# Fitting a minibinder to the ATP-cone domain of NrdR

How does a small protein cover hydrophobic side chains when charged ones lie all around them? Burying nonpolar surface is favorable, but taking water from a lysine or glutamate carries a cost unless a polar partner replaces it. We meet this problem on our target, the ATP-cone domain of the transcriptional repressor NrdR from Finegoldia magna.

The target sequence: LTVVKKDKNREAFDRDKVYRGMKKSCEKRPVPDSVLLEATKEIEVELTHSNKREVDSSEIGELIMKKLKKIDKVAYIRFASVYREFTDVKS

Our starting minibinder, 87 residues long: GLKAQIYATLKQVEDVIDILGELGKEPGAEDDPVYQANKKRLADLINKAIDLAKELGDEKMYQFTLDTLERELAKFPGVNIDPLYDQ

Co-folded model of the target and the binder:
Amino acid sequence: LTVVKKDKNREAFDRDKVYRGMKKSCEKRPVPDSVLLEATKEIEVELTHSNKREVDSSEIGELIMKKLKKIDKVAYIRFASVYREFTDVKS
Amino acid sequence: GLKAQIYATLKQVEDVIDILGELGKEPGAEDDPVYQANKKRLADLINKAIDLAKELGDEKMYQFTLDTLERELAKFPGVNIDPLYDQ
């Protein structure tokens, strides 16, 4: 599974990067590592069930935010504040 | 008081998000140092608002603060995690 970044560079999907991104957002939050590891596995499963060989990095970001929103609202807000794009406004 | 500081901080969040929305209209905005500086300021303001609301100890105000922050961020649907891969 290949991740296509916004700058069109390609990188192999790395479960560890997803986990570490979520863990950083959960810094000082009462979220067990096991919850983050399970969410990471769920994201990986969802991506592989699509039967796509490539995935946009933005799609991974959306899945991360979806999981964090259910796990811890503060962590979700922190992740979104760092990774949300402010280039298109919904009217 | 702490409640007034929370409202002031949330106003600053709204203002910075408006600035980011204007800067984001330019192609390549994500590479602009001014855009990146405002992203950092936004993150700092968001953490400040949460910390102030937690210090106040009022559960309704805490939830209002979180709901307000979530609503402001949801105005922009896009996400870019390329910086995560660059760490």

Every structure and every binding outcome here is computed, not measured experimentally. We compare each mutant with the incumbent, the best design so far, and all substitutions are in the binder.

## The C-terminal segment and helix 3

We begin with N to E at position 80 and D to K at position 82, and the mutant ranks lower. The binder's N80, in a loop, shares a backbone hydrogen bond with target Y83. Its D82, on helix 4, lies against target K5 and K6 and hydrogen-bonds to S57. The mutant cannot be placed reliably, so repulsion between lysines is only an inference.

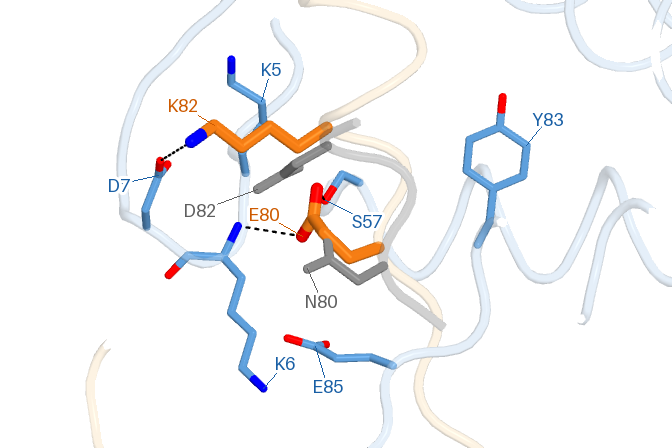
N to E at position 80 and D to K at position 82, with old side chains gray, new ones orange, and target residues including K5, K6 and Y83 blue. In every panel, a dashed line is a polar contact in that particular model; a bond that most other predictions lack is treated as absent in the text.

I to V at position 17 with D to E at position 67 is predicted to be harmless, without displacing the incumbent. On helix 1, valine loses isoleucine's contact with target F86. On helix 3, a salt bridge to target K73 dwindles to a graze. Neither contact appears essential.

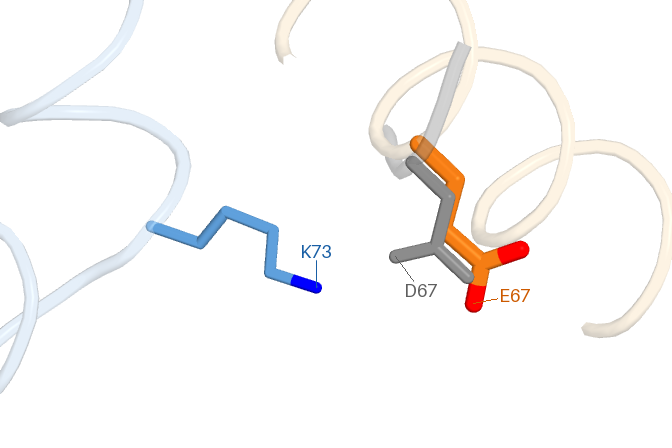
D to E at position 67, beside target K73.

G to Q at position 24 with Y to K at position 85 is disfavored by the calculation. The glycine only brushes the target, while the tyrosine, on helix 4, rests on target V3, E11 and K17. No dependable complex emerges, but a lysine beside target K17 may be unwelcome.

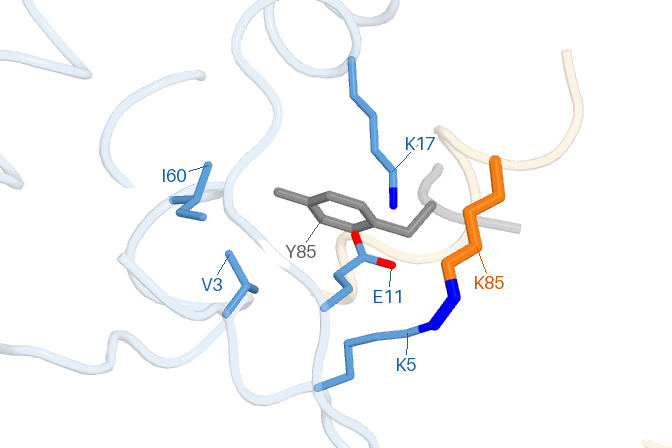
Y to K at position 85, near target V3, E11 and K17.

Now take D to Y at position 67 and E to D at position 70: the mutant ranks about level and is not kept. Tyrosine gives up the bridge to target K73, but the shorter acid at 70 still pairs with target K69 and K73 and adds a hydrogen bond to Y76. Charge seems to matter more there than length.

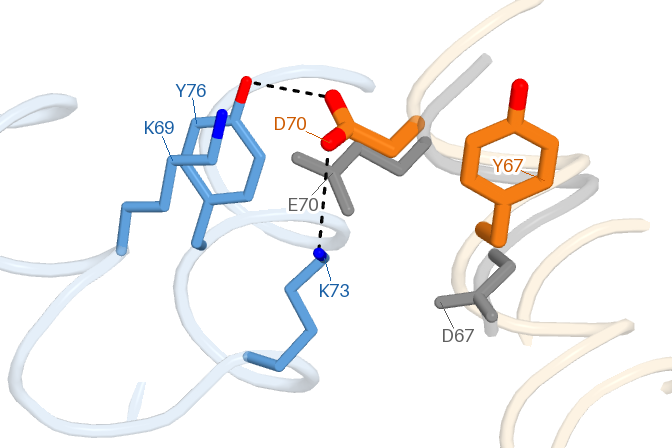
D to Y at position 67 and E to D at position 70, with target K69, K73 and Y76.

I to H at position 81 with Q to I at position 87 is predicted to impair binding. The binder's terminal glutamine hardly reaches the target, whereas its loop residue I81 nestles among target S57, I60, G61, F79 and Y83. Polar histidine plausibly suits this largely nonpolar pocket poorly, though the new geometry is uncertain.

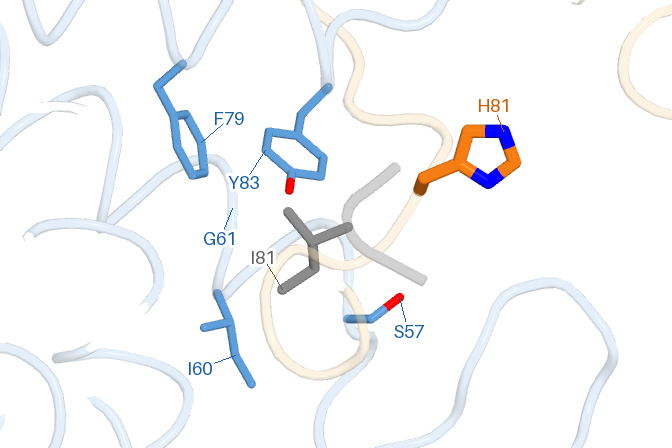
I to H at position 81, among target I60, F79 and Y83.

With N to G at position 47 and E to K at position 70, we expect a weaker binder. Glycine removes the helix 2 side chain that hydrogen-bonds to target R78, and lysine reverses the charge facing target K69 and K73. Either could hurt, and we have no trustworthy structure to consult.

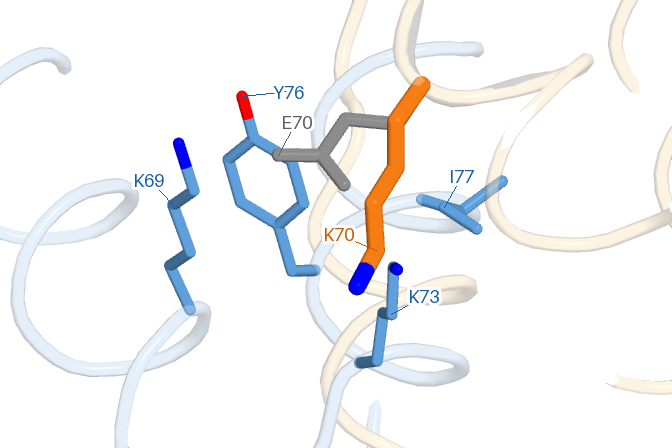
E to K at position 70, overlaid on the incumbent's pose near target K69 and K73.

## Around target I77 and F86

I to L at position 17 plus L to M at position 66 ranks lower. In the incumbent, I17 touches target F86, and binder L66 lies across target K73, V74 and I77. Both substitutions are conservative and the mutant's placement is unresolved, so the contacts do not explain this result.

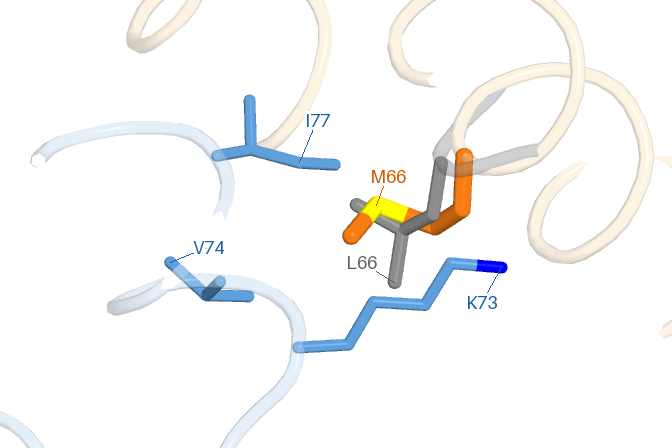
L to M at position 66, with target K73, V74 and I77.

L to W at position 69 with G to Q at position 78 ranks far lower. The helix 3 leucine meets target I77, and the loop glycine bonds backbone to backbone with target E85. Tryptophan may be too bulky, but without a credible model we cannot apportion blame.

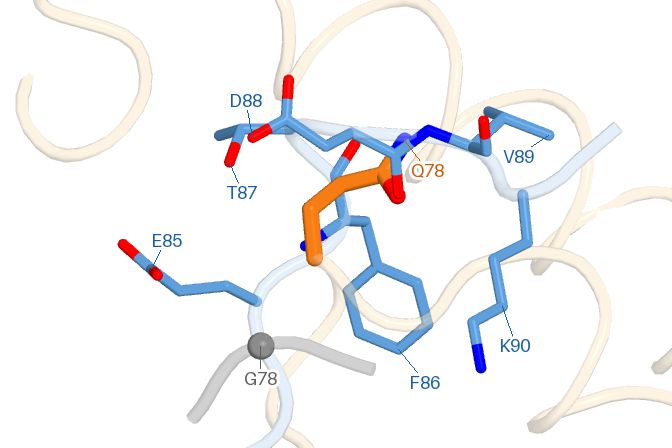
G to Q at position 78, overlaid on the incumbent's pose beside target E85 through K90.

L to Y at position 73 with D to Y at position 82 is strongly disfavored by the calculation. Binder L73 fits against target I77 and F86, and binder D82 offers an acid to target K5 and K6. Large rings could crowd both places, although their positions remain undetermined.

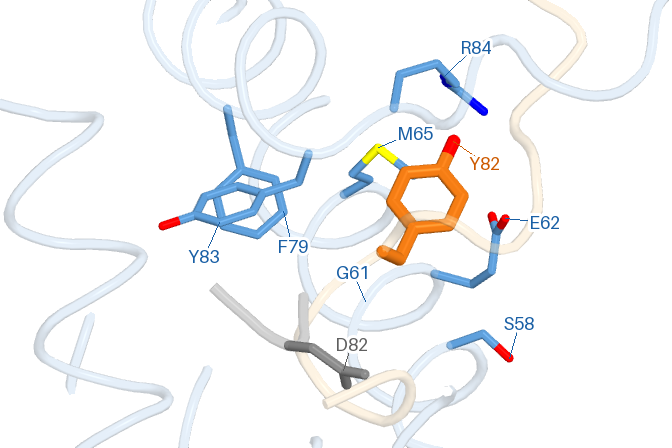
D to Y at position 82, overlaid on the incumbent's pose, with target S58, E62, M65 and Y83.

N to R at position 47 with L to H at position 73 is predicted to be harmful. Arginine would bring positive charge toward target R78, and histidine would put a polar ring against target I77 and F86. We infer this from the old contacts, since the new ones are unreliable.

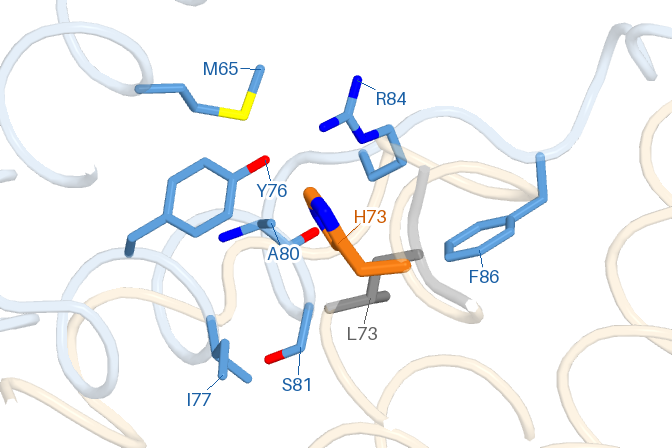
L to H at position 73, overlaid on the incumbent's pose near target I77, A80 and F86.

Y to H at position 35 and L to E at position 66 together are expected to give a weaker binder. The helix 2 tyrosine touches target F86 and hydrogen-bonds to its backbone. No arrangement is convincing for the mutant; histidine may fall short, and glutamate may sit badly on target V74 and I77.

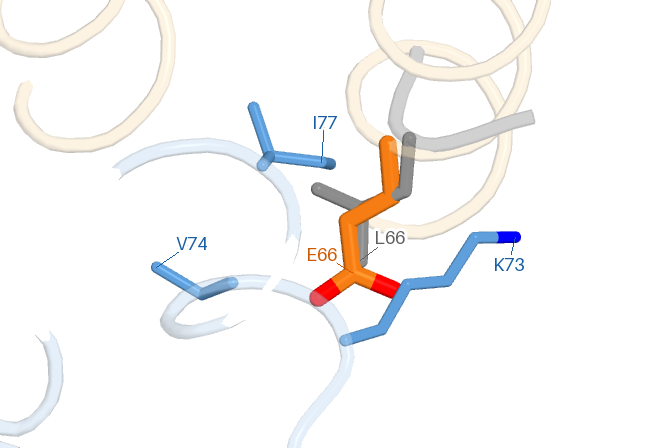
L to E at position 66, facing target K73, V74 and I77.

L to M at position 42 with L to W at position 73 ranks lower. Both leucines contact target F86, and their replacements cannot be located with confidence. Tyrosine, histidine and tryptophan at 73 all accompany losses, suggesting that rings fit poorly, though none is tested alone.

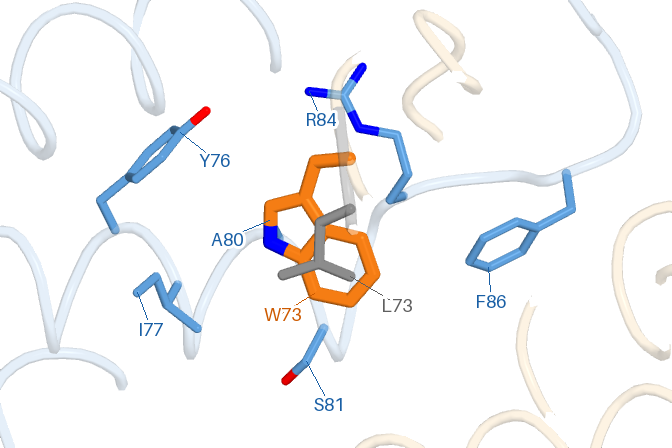
L to W at position 73, near target I77, S81 and F86.

## The target's C-terminal loop and the patch around its K17

Y to F at position 62 with F to M at position 76 ranks far higher and becomes the incumbent. Position 62, on helix 3, only skims the target with either ring. In the binder's loop, methionine keeps the backbone hydrogen bond to target R84 and lies along R84, E85 and F86, leaving D88 and V89. Binder Y35 and K39 trade packing against target F86 for contacts with E85, while binder P77 settles onto F86. A flexible side chain may let the two loops fit more closely.

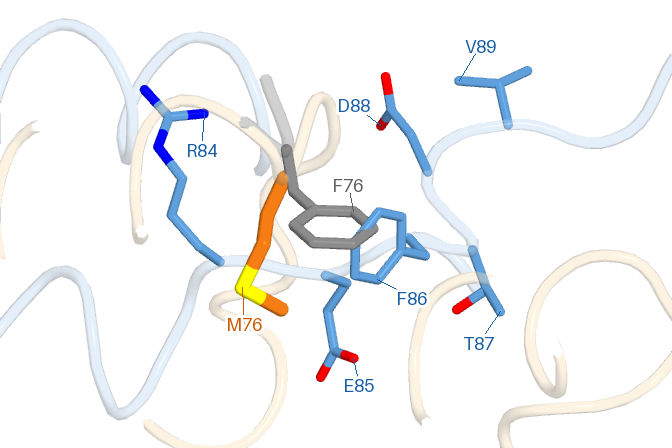
F to M at position 76, alongside target R84, E85 and F86.

F to Y at position 62 with Y to L at position 85 is predicted to improve binding, and we carry both forward. Leucine gives up target V3 and E11 but keeps contact with K5 and the backbone hydrogen bond to K17. Nearby, binder L84 gains target K17, and binder N80 hydrogen-bonds to target E85. A compact residue may help seat helix 4. Position 62 is back to tyrosine, so phenylalanine there appears dispensable.

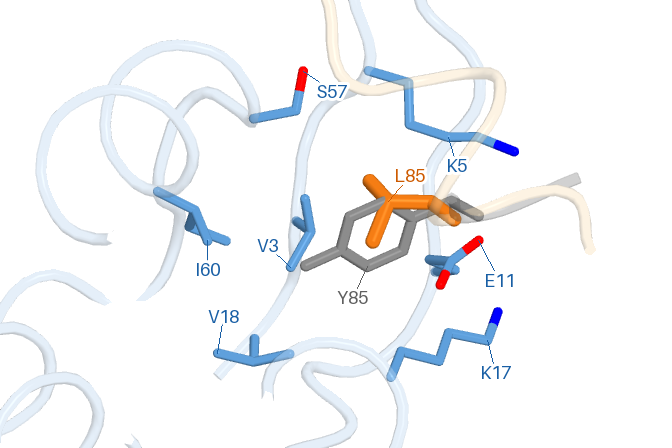
Y to L at position 85, with target V3, K5, E11 and K17.

I to R at position 81 with L to K at position 85 is predicted to be very harmful. Arginine abandons the pocket lined by target I60, F79 and Y83 for salt bridges with D56 and D88. Lysine scarcely reaches target K17, and binder M76 loses its hydrogen bond to target R84. New salt bridges apparently do not repay the lost packing.

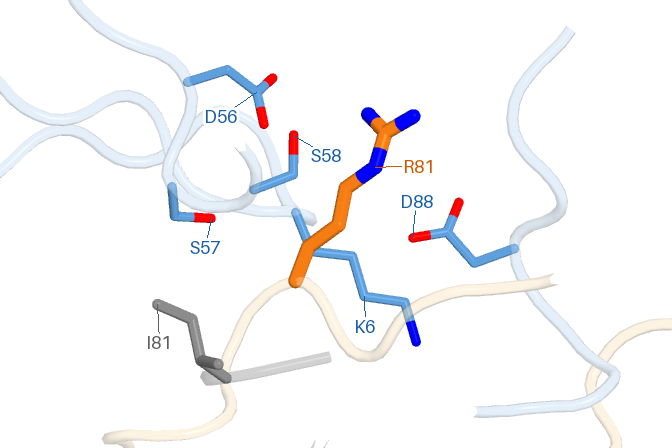
I to R at position 81, with the old binder overlaid on the new pose near target K6, D56 and D88.

K to W at position 39 with I to W at position 50 is expected to make a much weaker binder. From helix 2, the lysine donates hydrogen bonds to the backbone of target S81, V82 and R84, while the isoleucine touches target V74. Tryptophan probably cannot reproduce that network and may crowd either site, but the modelled complex is too uncertain to tell.

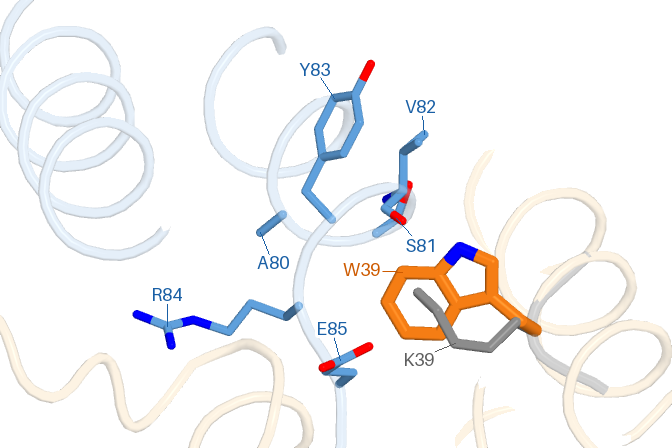
K to W at position 39, overlaid on the incumbent's pose near target S81, V82 and R84.

I to F at position 17 with G to Q at position 78 is predicted to be neutral, so the incumbent stays. Phenylalanine keeps the contact with target F86. Glutamine preserves the backbone bond to target E85 and adds packing against E85, T87 and D88, while binder N80 loses its hold on that glutamate. Gains and losses may cancel. This tolerance also points toward tryptophan at 69 as the earlier trouble, although the background differs.

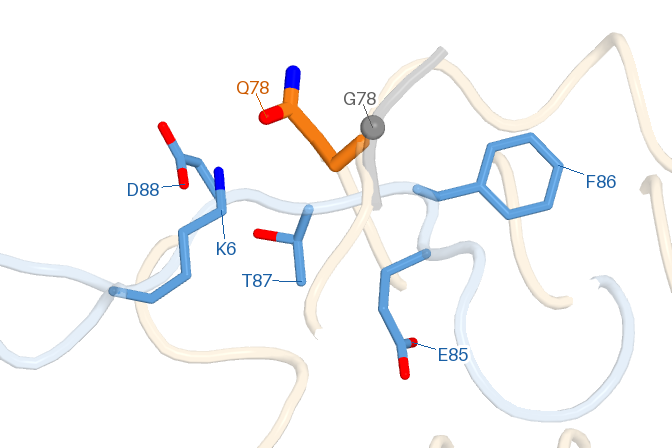
G to Q at position 78, beside target E85, T87 and D88.

G to I at position 21 with L to H at position 85 is strongly disfavored. Isoleucine on helix 1 reaches target F86, but binder I17 loses it. Histidine hydrogen-bonds to target E11 and leaves K5, while binder L84 comes away from target K17 and F79. Each new contact seems to come at a neighbor's expense.

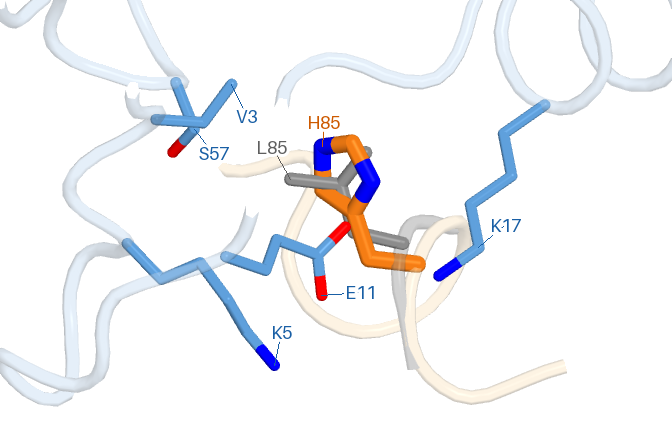
L to H at position 85, near target K5, E11 and K17.

E to T at position 30 with G to K at position 78 is favored by the calculation and becomes the incumbent. The loop glutamate has no lasting partner, whereas threonine hydrogen-bonds to target K6 and D88 and rests against E85 and D88. Lysine retains the backbone bond to target E85 and lies along E85 and T87. Both substitutions make the binder less negative beside an acidic loop, which may help, but we cannot separate their contributions.

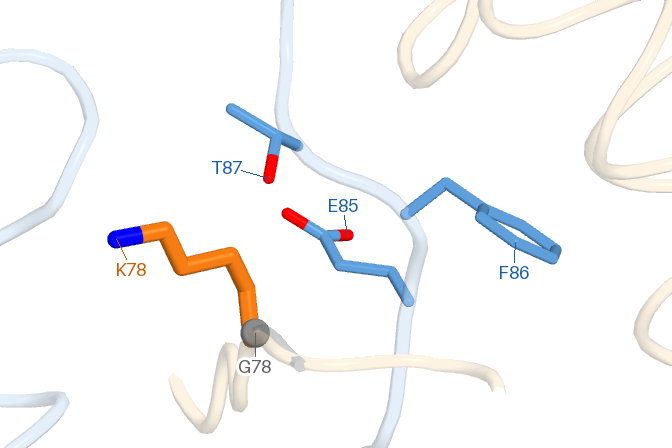
G to K at position 78, with target E85, F86 and T87.

## The whole interface

That mutant is our best design and ranks far higher than the start. It carries E to T at position 30, F to M at position 76, G to K at position 78 and Y to L at position 85, and its interface is modelled with confidence.

Its sequence: GLKAQIYATLKQVEDVIDILGELGKEPGATDDPVYQANKKRLADLINKAIDLAKELGDEKMYQFTLDTLERELAKMPKVNIDPLLDQ

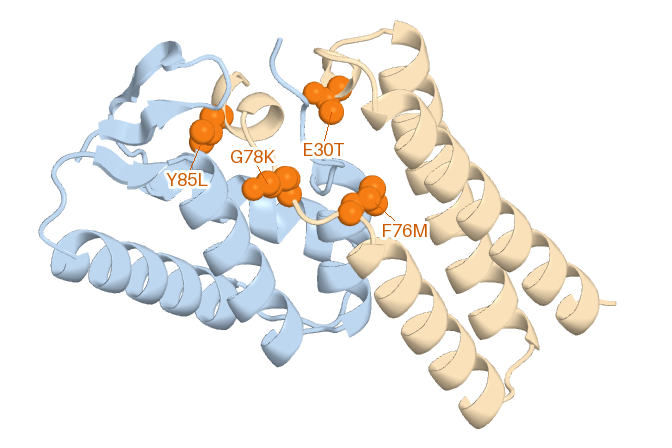
The final complex, with the target pale blue, the binder pale orange and side chains that differ from the start as orange spheres.

So what does this target want? Because substitutions come in pairs, our reading of single positions is provisional. The predictions favor aliphatic side chains on the nonpolar patches: isoleucine at 81 against target I60, F79 and Y83, leucines at 66, 69 and 73 around target I77, and leucine at 85 beside target K5. Along the target's C-terminal loop, they favor flexible methionine at 76, and small, polar threonine at 30 together with lysine at 78.

They also favor keeping acids at 70 and 82 opposite the target's lysines, and hydrogen-bond donors, tyrosine at 35 and lysine at 39, aimed at its backbone. Position 67 looks forgiving. They disfavor bulky rings at 39, 50, 69 and 73, lysine at 70 or 82, and histidine or positive charge at 81 and 85, even where such a residue finds a new polar partner.